Researcher: The target is an SCP domain-containing protein from Alphaproteobacteria, possibly just one domain of it, and the binder is a 75-residue minibinder.

Target sequence: MRAVSLLMVAALWGGLAQVGPVVAQGHDDNGNVAYVFDLINAEREDRGCDPLNFDPRLARAAQRHADAMARQNFFAHKGPDGTSAGQRAISSGYRWIMVAENIAAGHMRPDDVVEGWMNSPGHRANILSCTLTDTGIALSYQPDDRPLPGQRQAYRWYWVQVFARPAR

Starting binder sequence: MVKLKNIKFDGDSAIIQYNSKIDGKPTVIHVHIEKENGKLYAIVDISPDSKVIVKVKDKEELKEFLEKLIKLLEQ

Here is the predicted structure of the unmutated complex.
């Protein structure tokens, strides 16, 4: 009886400890979003910032925008409905005093996305801002994607990271 | 150094151009400032694919935010 209870508690904690990564993967199916999240927080740790907290509301806002870029064949912060990243976060139930967004396209691998952002001063500034506390990350994969106007190759992979600091 | 004392609003909006040097290249940072119900929004278009928006109480908070952001950009 005590041995079964102890094993069940340990197994439940071990099993329950895995709930976050599986649930937080969204729709990338391969853990790519979770891996980007870990890489971003490793960069922040090296800078001395607290890790970002994963927020499902920001992740939904990021996913809708990544899907919009893929389906409607554009690459921009402004949504096809005219919304900003901040307005999309509010629409997902997240009230903020600061919001930031990094987008990327054409990279399948998490390492390449994060390296690209860290080698870009603007993207790096968002990642390394210790003032931001929460994030959501999304990937939209469009295997039959078309090239954007003026491009020779279709991107197929669209990444969005939304960062925020909550109101109150 | 960010100077906000001379912001000229056209209605509820203003644009500041800040001359900087990022990765050794002269770069103009565009800051769009909007007023809404007595609050200030700073919208900084750092690059086509990197953006930050902040709500601040006043010009002092806006200056502090911009100085922090520019410091991060110039690292």
């Amino acid at each position: 009886m005590r041995a079964v209870s102890l094993l069940m508690v340990a197994a439940l904690w071990g099993g329950l400890a895995q709930v976050g990564p599986v649930v937080a993967q969204g729709h990338d199916d391969n853990g790519n979003v979770a891996y980007v999240f870990d890489l971003i927080n490793a960069e922040r740790e090296d800078r001395g910032c607290d890790p970002l907290n994963f927020d499902p509301r920001l992740a939904r806002a990021a996913q809708r925008h990544a899907d919009a870029m893929a389906r409607q064949n554009f690459f921009a912060h402004k949504g096809p409905d005219g919304t900003s990243a901040g307005q999309r976060a509010i629409s997902s139930g997240y009230r903020w005093i600061m919001v930031a967004e990094n987008i990327a396209a054409g990279h399948m691998r998490p390492d390449d996305v994060v390296e690209g952002w860290m080698n870009s001063p603007g993207h790096r500034a968002n990642i390394l801002s210790c003032t931001l506390t929460d994030t959501g990350i999304a990937l939209s994969y469009q295997p039959d994607d078309r090239p954007l106007p003026g491009q020779r190759q279709a991107y197929r992979w669209y990444w969005v990271q939304v960062f925020a600091r909550p109101a109150r | 150094m960010v100077k906000l004392k001379n912001i000229k609003f056209d209605g509820d909006s203003a644009i500041i151009q800040y001359n900087s040097k990022i990765d050794g290249k002269p770069t103009v940072i565009h800051v769009h400032i909007e007023k809404e119900n007595g609050k200030l929004y700073a919208i900084v278009d750092i690059s086509p694919d990197s953006k930050v928006i902040v709500k601040v109480k006043d010009k002092e908070e806006l200056k502090e935010f911009l100085e922090k952001l520019i410091k991060l950009l110039e690292q």

What does the site look like?

Modeller: It includes a target strand running from I97 to I103, helical residues such as P121, G122, H123 and A125, and loop residues F75, H77 and W96. The starting binder has no reliably predicted position on the target. All structures and outcomes here come from computation, not from experimental measurement.

Researcher: The first trial is D49N, in a binder loop. What happens?

Modeller: The calculation disfavors it, and the starting design stays. Asparagine removes aspartate's charge while keeping much the same shape. Neither version settles into a dependable pose, so there are no contacts to explain the difference.

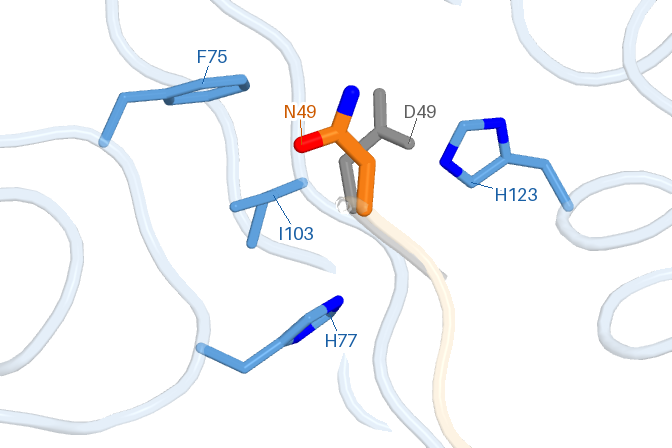
D49N near target F75, H77, I103 and H123, with the old side chain gray, the new one orange and target residues blue. Each close-up shows one of several predicted models, with close polar atoms joined by dashes; the description keeps to bonds found in a majority of the models.

Researcher: What about D49T at the same position?

Modeller: The modelled interface improves greatly, making this the best design so far. A defined pose appears, with binder T49 resting against target F75 and I103. It makes backbone-mediated hydrogen bonds to target H77 and H123, a backbone-to-backbone bond with I103, and a further hydrogen bond to H123. Threonine offers a methyl group for the nonpolar neighbours and a hydroxyl for the histidine, a pairing that aspartate and asparagine both lack.

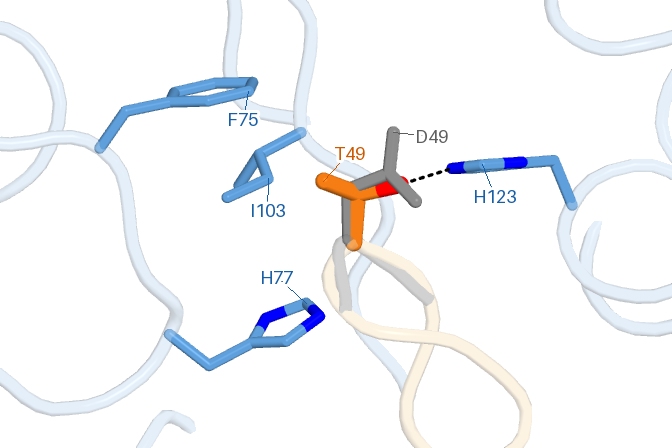
D49T with target F75, H77, I103 and H123.

Researcher: With T49 in place, how does I53L fare, in the binder's fifth strand?

Modeller: It is predicted to bind much more weakly, so I53 stays. Both residues lie against target W96 and V99 and pair with the V99 backbone, although elsewhere binder L73 loses touch with target P121. The local contacts don't explain the drop. Isoleucine branches at its beta carbon, close to the backbone, and may hold the strand in shape better.

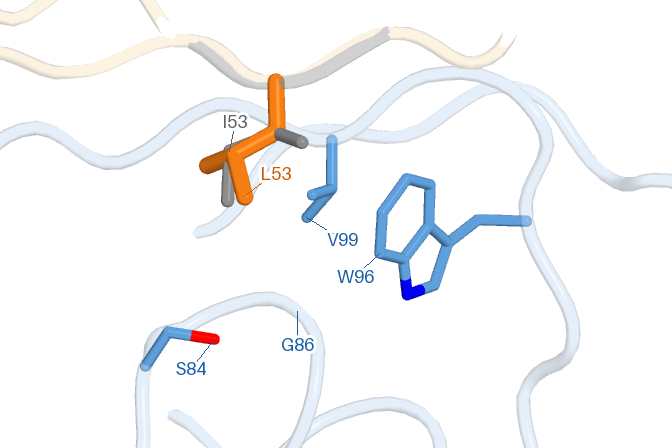
I53L with target S84, W96 and V99.

Researcher: And V52I, next door?

Modeller: Predicted affinity is essentially unchanged, and V52 is kept. Either side chain sits against target M98 and A100. Both are nonpolar and beta-branched, and the extra carbon seems to fit without finding a new partner.

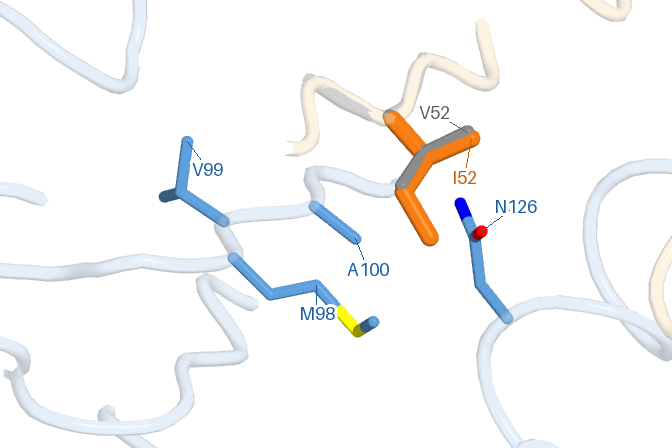
V52I with target M98, V99, A100 and N126.

Researcher: What does F65M do in the binder's helix?

Modeller: The modelled interface deteriorates sharply, so F65 remains. The phenylalanine touches target M98, whereas methionine makes no lasting contact with the target. Binder K55 also stops leaning on target I97. A rigid ring may support this end of the interface better than a flexible chain does.

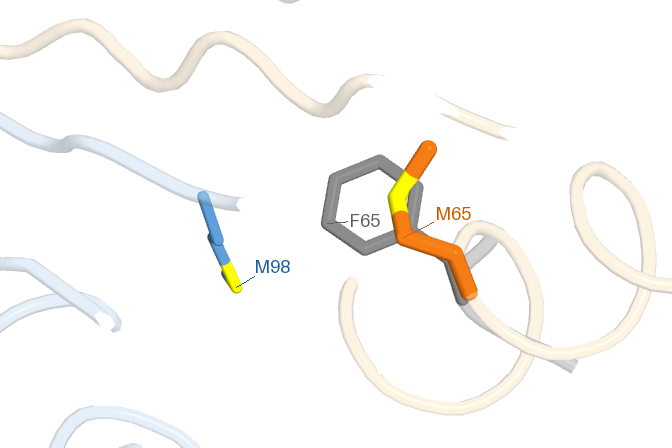
F65M with target M98.

Researcher: Back in the fifth strand, what about S50Q?

Modeller: By the model, that variant is far less likely to bind, and it is dropped. Binder S50 fits against target G122 and H123 and has a backbone-mediated hydrogen bond to H77. With glutamine, no reliable pose remains. The space beside the target helix is probably too tight for a longer side chain.

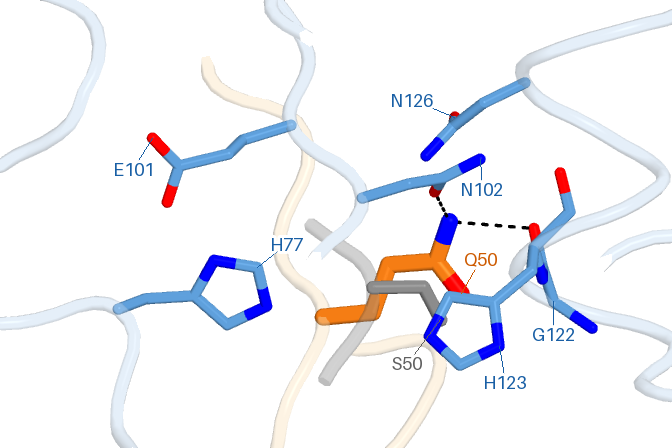
S50Q with target H77, G122, H123 and N126.

Researcher: How does L72Y turn out, near the end of the binder's helix?

Modeller: It is expected to reduce affinity substantially, so leucine stays. Binder L72 nestles against target A125, L128 and S129, but the tyrosine variant has no dependable placement. A large ring with a polar tip may not fit where the two helices meet.

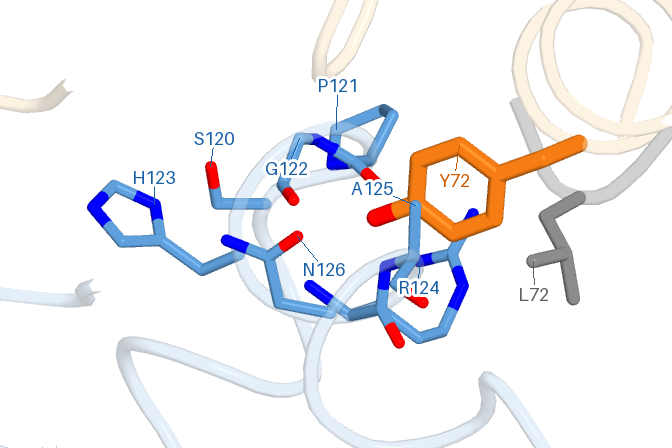
L72Y laid onto the earlier design's pose, with target P121, R124, A125 and N126.

Researcher: What is the result for K55Q, in the fifth strand?

Modeller: It is predicted to bind more tightly, and Q55 joins T49 in the best design so far. Lysine and glutamine both lie against target I97 and form a backbone-to-backbone hydrogen bond with it, so the contacts don't reveal the cause. A neutral side chain may be more comfortable than a charged one beside that nonpolar residue.

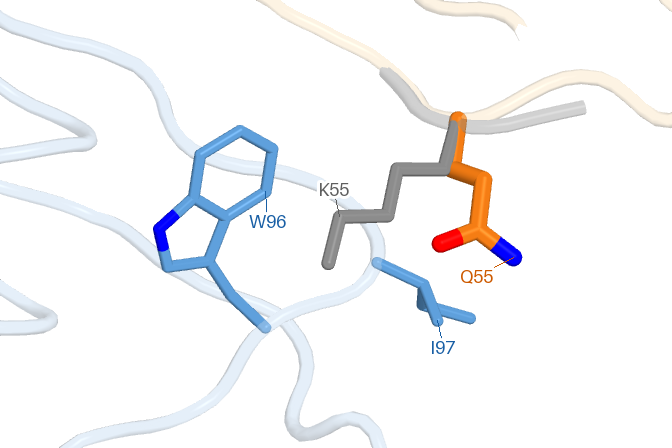
K55Q with target W96 and I97.

Researcher: On that background, what does T49D do?

Modeller: The calculation strongly disfavors it, and T49 is retained. This time aspartate has a defined pose, touching target F75, I103 and H123 and keeping the backbone bonds. Threonine's additional hydrogen bond to H123 is gone, however. Elsewhere, binder L73 leaves target P121, while binder F65 gains a contact with target M98, which is not steady in the best design so far. The missing bond and a charge beside nonpolar residues are plausible costs.

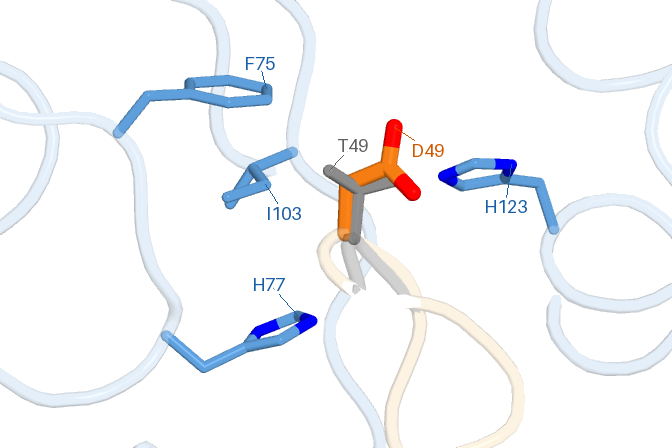
T49D with target F75, H77, I103 and H123.

Researcher: And S50T?

Modeller: Predicted binding is much weaker, so S50 stays. Threonine keeps serine's contacts with target H77, G122 and H123 and even adds a hydrogen bond to H123. Again, binder F65 gains target M98 and binder L73 loses target P121. An extra bond evidently guarantees nothing. Taken with the glutamine result, this suggests that even one more methyl group crowds the position.

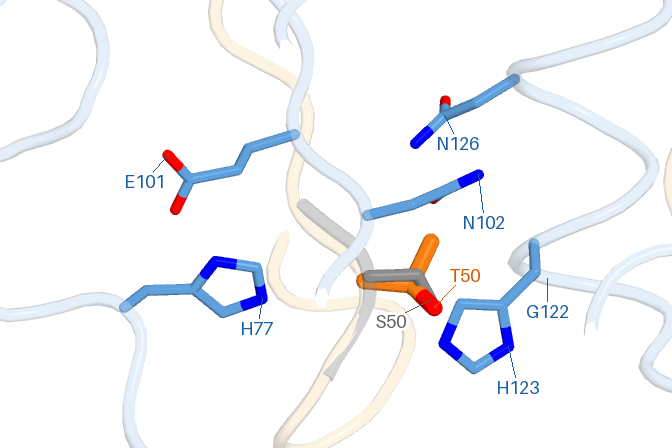
S50T with target H77, G122, H123 and N126.

Researcher: What happens with L72V?

Modeller: The calculation has no real preference, and L72 is kept. The shorter valine still reaches target A125 but gives up L128 and S129, while binder F65 picks up target M98. The position seems to tolerate a smaller side chain far better than tyrosine's bulk.

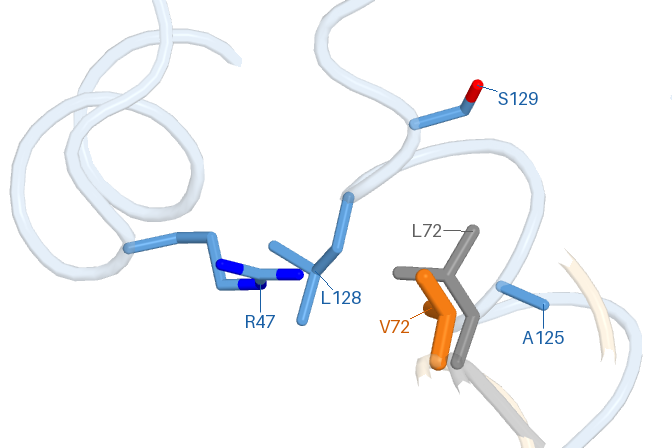
L72V with target A125, L128 and S129.

Researcher: How about its neighbour, with L73I?

Modeller: Expected affinity hardly moves, so L73 remains. Leucine lies against target P121 and A125. Isoleucine trades those contacts for a backbone-mediated hydrogen bond to target R124, and binder F65 again meets target M98. Since the P121 contact can go at no net cost here, its loss alone may not explain the earlier drops.

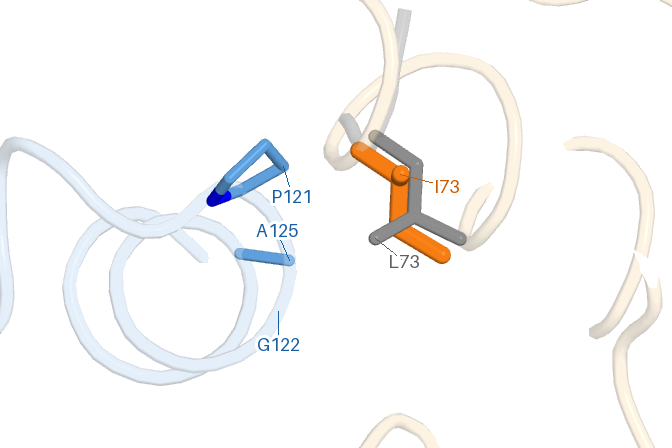
L73I with target P121, G122 and A125.

Researcher: What does Y41K do in the binder's fourth strand?

Modeller: The variant is about as likely to bind as before, by the model, and is not carried forward. Tyrosine rests on target W96, while lysine finds no consistent partner. Binder Q55 now touches W96 and binder F65 touches target M98, which may compensate. The aromatic contact appears dispensable.

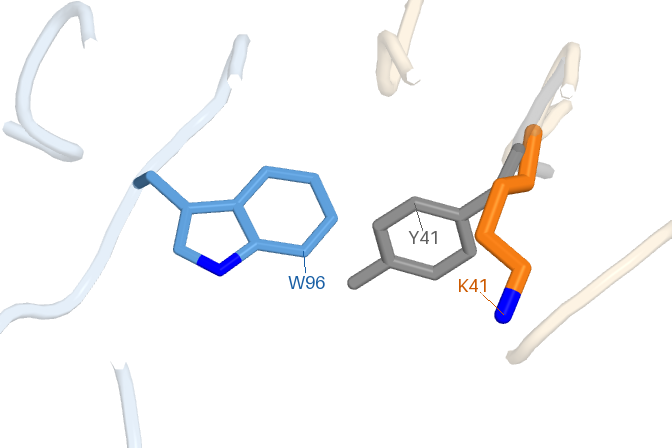
Y41K with target W96.

Researcher: And I46L, in that same strand?

Modeller: This mutation is expected to enhance affinity, and it becomes part of the best design so far. Both residues touch target G122, and the new contacts appear elsewhere. Binder Y18 and S20 now meet target P121, and binder I22 meets target N119. Leucine's different branching may let that part of the binder settle closer to the target helix.

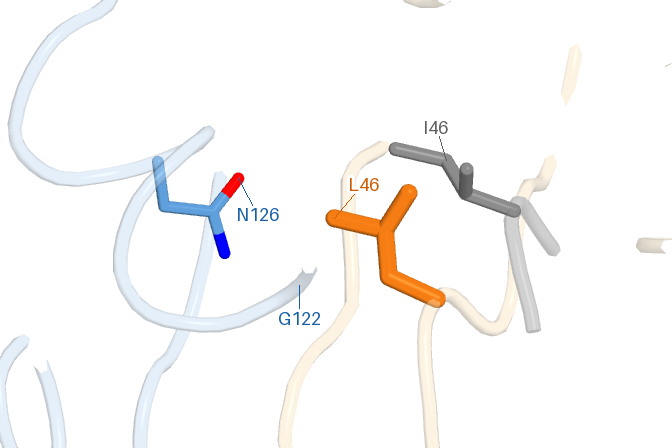
I46L with target G122 and N126.

Researcher: With L46 included, how does L72I compare?

Modeller: The modelled interface is about as good as before, and leucine is retained. Isoleucine covers the same target residues, A125, L128 and S129. Together with valine, it suggests that the exact shape matters little among modest aliphatic side chains.

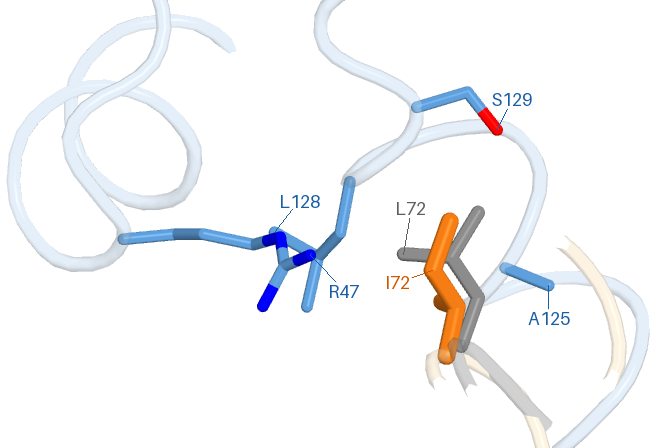
L72I with target A125, L128 and S129.

Researcher: What about D23T, in a binder loop?

Modeller: There is no appreciable change in predicted binding, so D23 stays. Aspartate only grazes target P121, and threonine makes fuller contact with it. That contact is probably too peripheral to matter much.

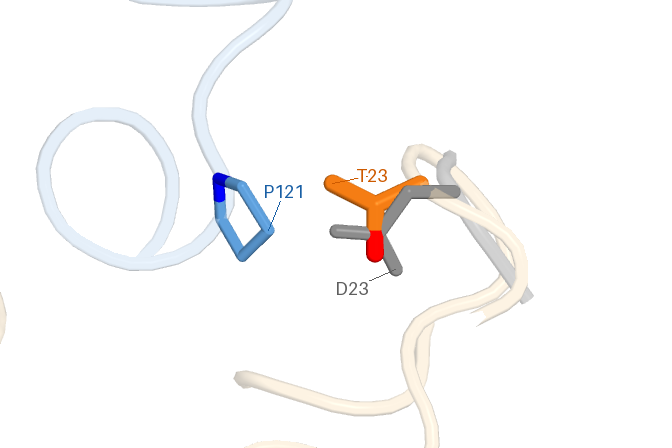
D23T with target P121.

Researcher: And Y41F?

Modeller: The calculation rates the two about equally, leaving Y41 in place. Phenylalanine lies against target W96 just as tyrosine does, so the hydroxyl appears to add little. That agrees with the tolerance for lysine here.

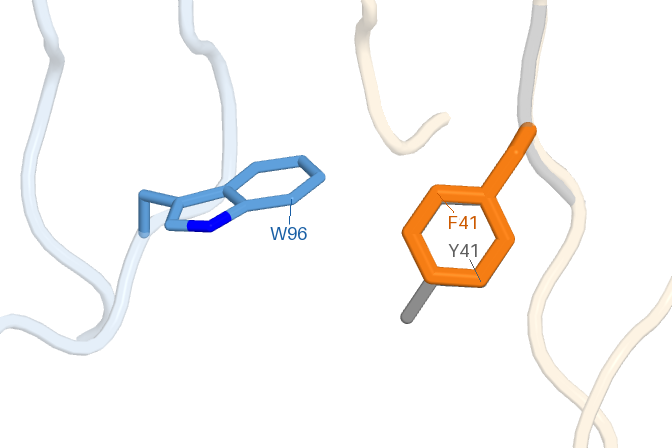
Y41F with target W96.

Researcher: Which design comes out best overall?

Modeller: The one carrying I46L+D49T+K55Q. It has a confidently modelled interface and is predicted to bind far more tightly than the starting design.

Final binder sequence: MVKLKNIKFDGDSAIIQYNSKIDGKPTVIHVHIEKENGKLYAIVDLSPTSKVIVQVKDKEELKEFLEKLIKLLEQ

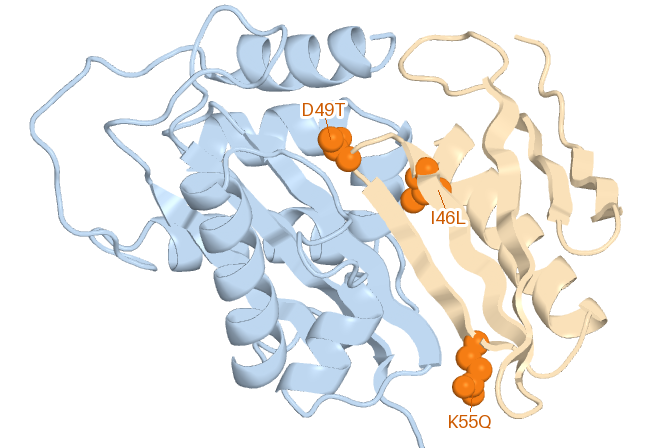
The final complex, with the target pale blue, the binder pale orange and the side chains of I46L+D49T+K55Q as orange spheres.

Researcher: So what does this target want from a binder?

Modeller: The predictions favor a binder that pairs with the target's strand, through backbone bonds from binder T49, K51, I53 and Q55 to target I103, E101, V99 and I97 respectively. The most sensitive positions need particular side chains. Binder position 49 does best with threonine, between target F75, I103 and H123, and position 50 with a small serine against target G122 and H123. Position 53 prefers isoleucine over target W96 and V99, and position 65 prefers phenylalanine near target M98.

The calculation also favors neutral glutamine at binder position 55 and leucine at 46, the latter bringing more contact with the target helix. Binder positions 52, 72 and 73 accept the similar aliphatic residues tried, while 23 and 41 are tolerant of the changes made there.

What the predictions advise against in the binder is aspartate or asparagine at 49, larger side chains at 50, leucine at 53, methionine at 65 and a bulky tyrosine at 72.